# Substitutions in a minibinder against a DUF4031 domain-containing protein

The target was a DUF4031 domain-containing protein.

Target sequence: MTVYVDDMRMPARVGRFNARWSHLLADTDEELHAFADQLGLRRSWHQKPGTAISHYDVTDTKRELAIRLGAVPINYMGEQSRALIRRKRAELAGHSTAEPRGQGGRR

Starting binder sequence: NNRPKTADETERDYDELYVRLLPELRAGTPEGRGKVAKLKWILIRNGYSRATPRKMSFAQLIRAAQQVALAKGFSAEEFEELLQ

Structure prediction before any mutation:
Amino acid sequence: MTVYVDDMRMPARVGRFNARWSHLLADTDEELHAFADQLGLRRSWHQKPGTAISHYDVTDTKRELAIRLGAVPINYMGEQSRALIRRKRAELAGHSTAEPRGQGGRR
Amino acid sequence: NNRPKTADETERDYDELYVRLLPELRAGTPEGRGKVAKLKWILIRNGYSRATPRKMSFAQLIRAAQQVALAKGFSAEEFEELLQ
Repeated sequence: MTVYVDDMRMPARVGRFNARWSHLLADTDEELHAFADQLGLRRSWHQKPGTAISHYDVTDTKRELAIRLGAVPINYMGEQSRALIRRKRAELAGHSTAEPRGQGGRR
Repeated sequence: NNRPKTADETERDYDELYVRLLPELRAGTPEGRGKVAKLKWILIRNGYSRATPRKMSFAQLIRAAQQVALAKGFSAEEFEELLQ
């Protein structure tokens, strides 16, 4: 499983309701969307597509469900969060300039 | 270059981020307000009482949060991305 949920739990008001919000993230947007569908999240709620911080915002209730469904709990601004961001930034940068195994290195 | 950044390079990068963020927060846009809330929350999560960030200027908020990020090993770019 390559889906993560952090513990930011930042208080924020949405409409008339106060909630605590965390991030649902994944190694790829495809995995993220598949997992978000299981949580009943709408695709239009997806934030920052195609970036290292591509995510959905989840309430405490959805966070708890995500963990029960196999999302890996990580600490906001912890080592795992930093490692994920760093890995995804490198992947996105390398993806645009990467030499696939059967291509660039044969020159 | 692929080498790890020096402490001086990291400090410069954080200074450049500060210069970009401060006017963004002062503009008062909804996105900027979201970043202000996130900066305050980062501080509360890292030892500040809830009352302290309410009294801080935007300049103070950015610098204090940058120190937290630096202590946790974030580069300025990673921290900037985290604030999105």

All structures and effects described here were predicted by a model rather than measured, and real binding may differ.

## 1. R45F+G73E

As a variant of the starting design, which served as the first parent, R45F+G73E was predicted to bind about equally well. In binder helix 2, Arg45 had formed a salt bridge with target Asp7 and hydrogen bonds to the backbone of Asp7 and Met8. Phe45 instead lay against these residues and target Asn75 and Tyr76, so packing may have compensated for the lost polar bonds. Binder Glu73 kept its loop's backbone hydrogen bond to target Arg86. Neither substitution was retained.

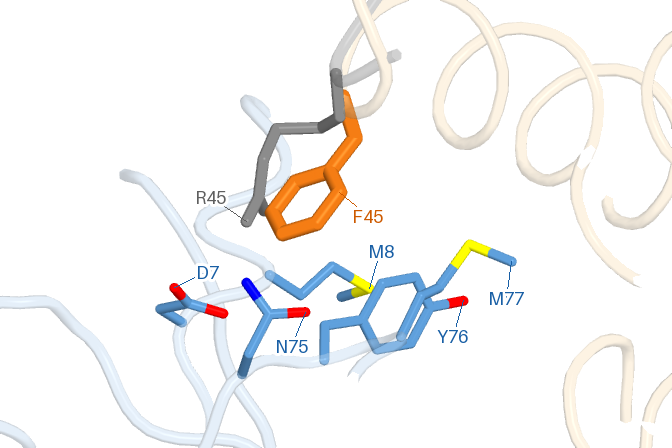
R45F beside target Asp7, Met8, Asn75 and Tyr76, with the old side chain gray, the new one orange and target residues blue. Throughout, dashed lines are the polar contacts of just the one model drawn; the text goes by what most predictions agree on, which may be fewer bonds.

## 2. K72W+L82F

Predicted binding deteriorated after K72W+L82F, and the parent was kept. In binder helix 4, Trp72 exchanged the lysine's contact with target Met77 for a backbone hydrogen bond to target Arg82. In helix 5, Phe82 preserved the leucine's contacts with target Tyr76, Met77 and Ile85 and also reached Ser81. The larger rings may have fitted less well, although neither was tested alone.

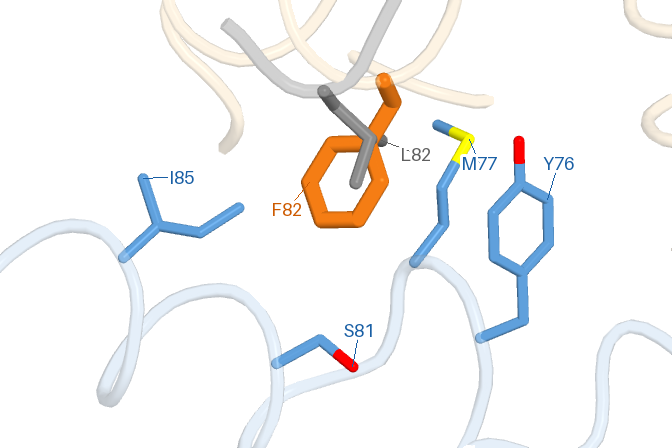
L82F with target Tyr76, Met77, Ser81 and Ile85.

## 3. E31D+R50K

In modelled binding, the E31D+R50K mutant was essentially unchanged, and it was set aside. Binder Glu31 in helix 2 had only grazed target Lys48, while Arg50 in helix 3 had sat near the similarly charged target Arg20. Neither replacement made a lasting contact, suggesting that these positions contributed little.

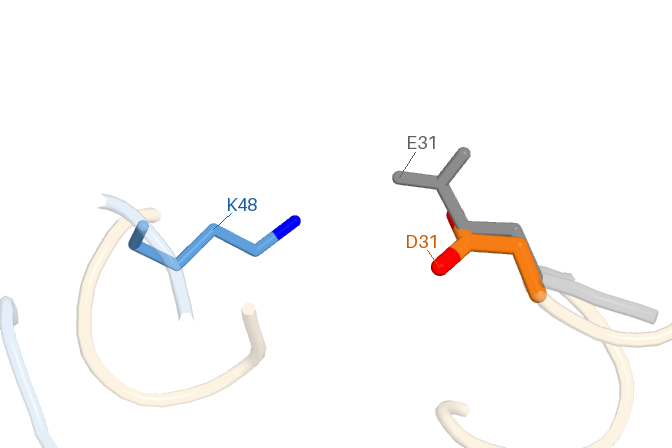
E31D with target Lys48.

## 4. Q84F

Q84F was expected to be about as effective a binder as the parent, which stayed in place. At the binder's C-terminus, phenylalanine rested against target Lys48 and Ile53, just as glutamine had. The aromatic ring found no new partner, and contacts elsewhere were both gained and lost.

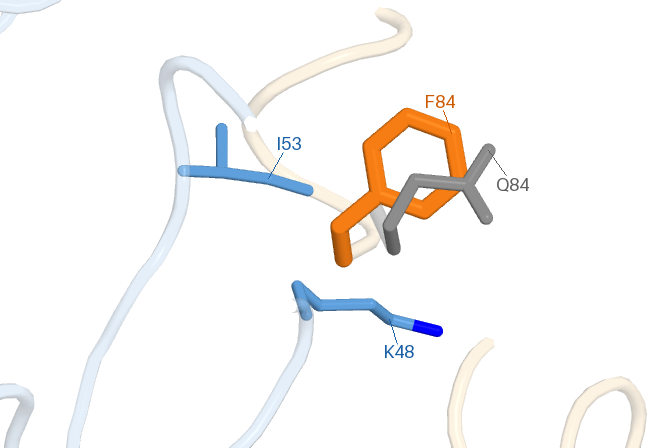
Q84F with target Lys48 and Ile53.

## 5. I42D+F74I

After I42D+F74I, computed binding weakened, and both substitutions were dropped. Binder Ile42 in helix 2 and Phe74 in a loop had both leaned on target Met77. Asp42 scarcely reached it, Ile74 retained only target Arg82, and binder Lys72 and Phe79 also lost hold of the methionine. Loss of nonpolar cover around Met77 was a plausible cause, though the share of each substitution was unresolved.

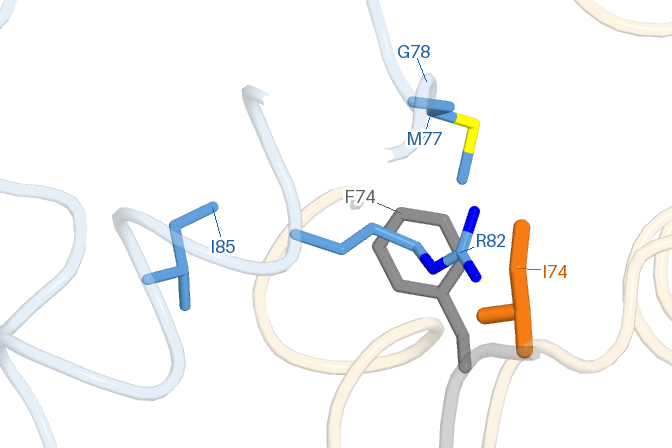
F74I with target Met77, Gly78, Arg82 and Ile85.

## 6. E78Q

The E78Q mutant showed no clear change in predicted binding and was not adopted. Glu78 in binder helix 5 had touched target Ile85 and formed a salt bridge with Arg86, whereas neutral Gln78 lay against target Arg82. A new salt bridge between binder Glu77 and target Arg89 may have offset the loss.

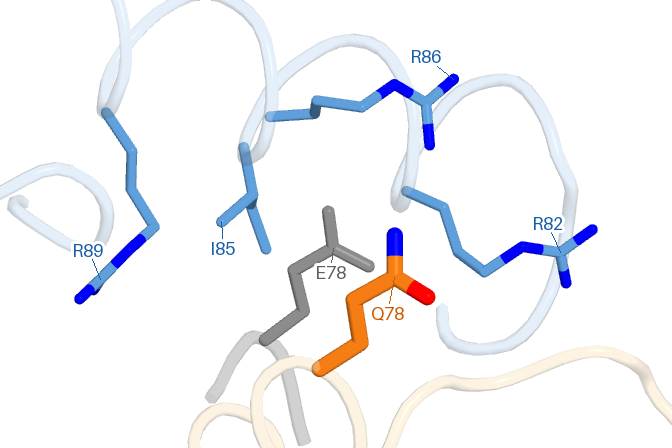
E78Q with target Arg82, Ile85, Arg86 and Arg89.

## 7. K38R+L82G

Relative to the parent, K38R+L82G was predicted to be a weaker binder, and it was discarded. Arg38 in binder helix 2 settled against target Met10, which the lysine had only brushed. Binder Gly82 made a backbone hydrogen bond to target Tyr76 but lost the leucine's packing with Tyr76, Met77 and Ile85. Glycine also tends to destabilize helices, making L82G the likelier cause, although it was not isolated.

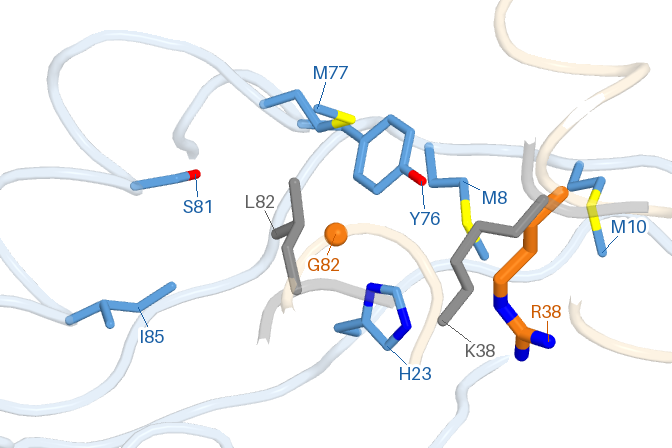
K38R+L82G with target Met8, Met10, Tyr76, Met77 and Ile85.

## 8. E81D

Modelled binding improved after E81D, and this mutant became the parent. In binder helix 5, Asp81 kept the glutamate's salt bridge with target Arg89 and its contact with Ile53, while trading target Ala52 for Ile85. Binder Glu77 also paired with Arg89, and Lys38 met target Met8. Shorter by one methylene group, aspartate may have held the same charge in a better-fitting position.

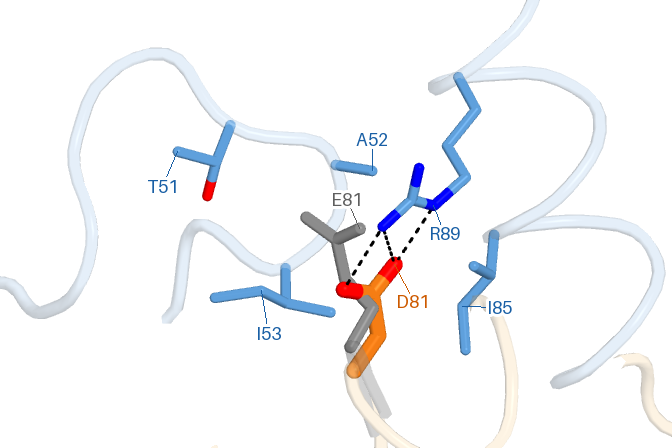
E81D with target Ala52, Ile53, Ile85 and Arg89.

## 9. W41Y

In predicted binding, the W41Y mutant was impaired, so the E81D parent remained. Trp41 in binder helix 2 had stretched across target Arg9, Met10 and Pro11 and hydrogen-bonded to the Met8 backbone. Tyrosine kept that bond and touched Met8 and Met10, but no longer covered Arg9 or Pro11. The broad indole surface therefore appeared to matter beyond its hydrogen bond.

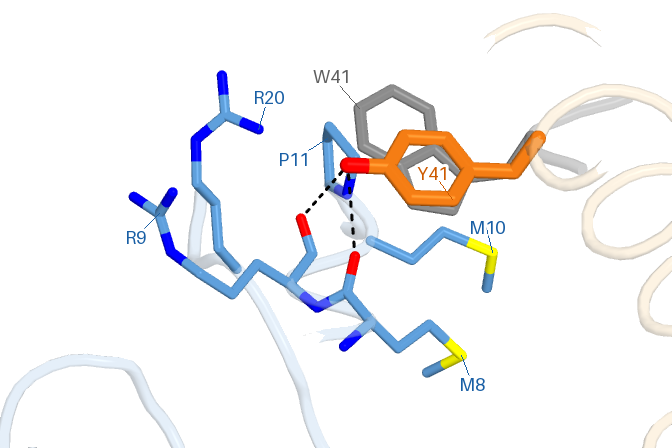
W41Y with target Met8, Arg9, Met10 and Pro11.

## 10. E78M

As a variant of the parent, E78M was computed to be a comparable binder and was not carried forward. Binder Met78 gave up the salt bridge with target Arg86 but lay along both Arg82 and Arg86, whose aliphatic stems can accommodate a nonpolar neighbor. Together with E78Q, this suggested that the charge at this position was dispensable.

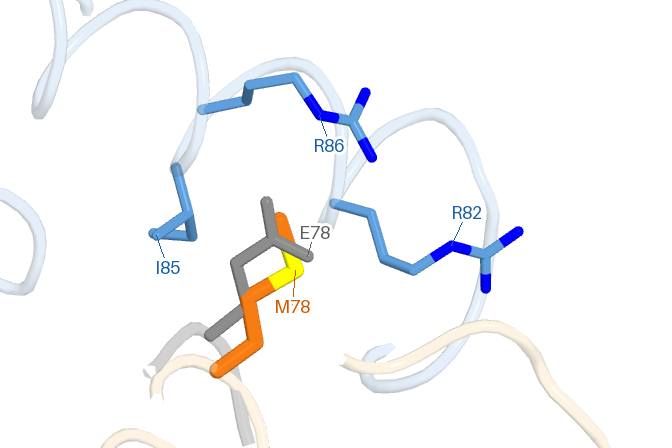
E78M with target Arg82, Ile85 and Arg86.

## 11. E31Q

Expected binding remained comparable after E31Q, leaving the parent in place. Neither Glu31 nor Gln31 of the binder engaged the target consistently, so removing the charge probably disturbed little, in keeping with the earlier tolerance of aspartate.

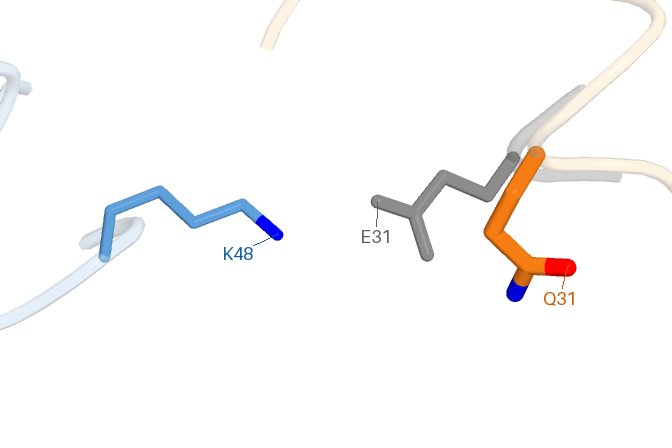
E31Q with target Lys48.

## 12. K38E

The K38E mutant was about level with the parent in modelled binding and was not retained. Binder Lys38 had contacted target Met8 and Met10 and hydrogen-bonded to His23. Glu38 bonded to target Tyr76 instead, while binder Leu82 lost its contacts with that tyrosine. An alternative polar partner may explain why the charge reversal was tolerated.

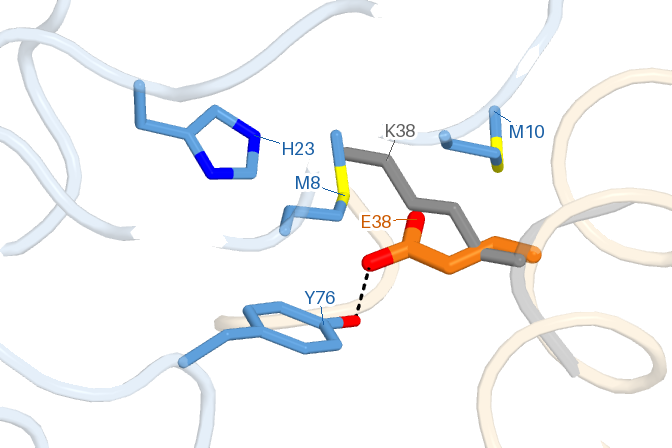
K38E with target Met8, Met10, His23 and Tyr76.

## 13. Q84V

Q84V was predicted to be a far stronger binder, and it joined E81D in the new parent. The binder's terminal residue left target Lys48, stayed against Ile53 and gained His55, while its backbone formed a hydrogen bond to target His23. Because phenylalanine had brought no gain in the earlier parent, hydrophobicity alone seemed insufficient. The compact, branched valine may have let the chain end seat more closely.

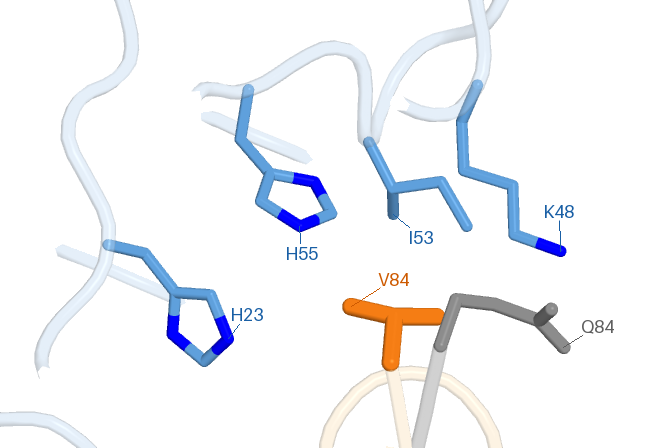
Q84V with target His23, Lys48, Ile53 and His55.

## 14. F74L

After F74L, computed binding stayed much the same, and the parent kept its phenylalanine. Leu74 in the binder loop still touched target Arg82, but both it and binder Ile42 lost contact with target Met77. New contacts from binder Arg45 and Asn46 to target Tyr76 may have made up the difference.

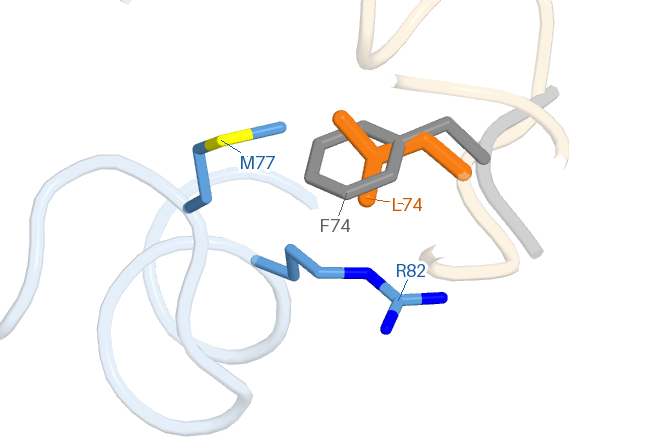
F74L with target Met77 and Arg82.

## 15. I42R

The I42R mutant was severely impaired in predicted binding and was rejected. Binder Arg42 still touched target Met77 and even added packing and a hydrogen bond with Tyr76. Elsewhere, however, binder Lys72 lost target Met77, Lys38 lost target Met8, and Glu78 lost a salt bridge with target Arg82. Considered alongside I42D+F74I, the result suggested that a charge of either sign was poorly suited to this position beside the methionine.

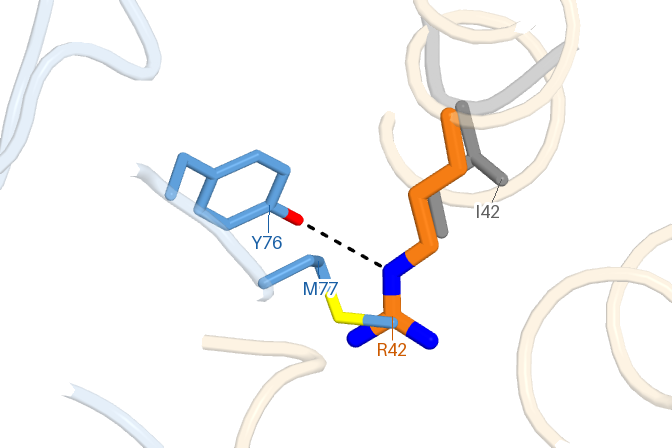
I42R with target Tyr76 and Met77.

## 16. D15N+R45L

Predicted binding improved after D15N+R45L, and both substitutions were kept. Position 15 in binder helix 1 had no persistent target contact before or after. Binder Leu45 gave up the arginine's polar bonds to target Asp7 and Met8 and rested against Tyr76. Leucine may have supplied nonpolar contact without the cost of desolvating a charge, and fitted better than the bulkier phenylalanine of R45F+G73E. Neither was tested alone, however, and an indirect contribution from Asn15 remained possible.

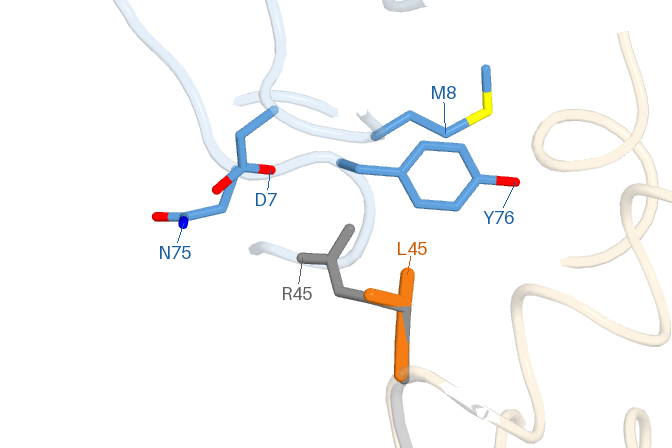
R45L with target Asp7, Met8, Asn75 and Tyr76.

## The resulting design and the target's preferences

The best design overall was D15N+R45L+E81D+Q84V, which was predicted to bind far better than the start and had a confidently modelled interface.

Final binder sequence: NNRPKTADETERDYNELYVRLLPELRAGTPEGRGKVAKLKWILILNGYSRATPRKMSFAQLIRAAQQVALAKGFSAEEFEDLLV

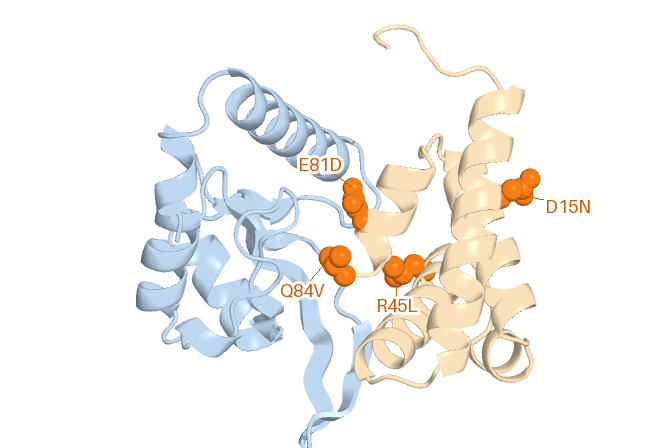
The final complex, with the target pale blue, the binder pale orange and side chains that differ from the start as orange spheres.

The predictions favored a largely nonpolar face on binder helix 2: a broad Trp41 over target Arg9, Met10 and Pro11, an aliphatic Ile42 against target Met77 and, less certainly, Leu45 against target Tyr76. Binder Lys72, Phe74 and Leu82 completed the surroundings of Met77. Toward the binder's C-terminus, the clearest preferences were a short acidic residue at 81, paired with target Arg89, and a compact hydrophobic residue at 84, against target Ile53 and His55.

Binder positions 31, 38 and 78 tolerated changes of charge, and position 74 accepted leucine. The predictions argued most strongly against arginine at 42, and also against a smaller ring at 41. On the weaker evidence of paired substitutions, they favored avoiding aspartate at 42, tryptophan at 72, and either glycine or phenylalanine at 82.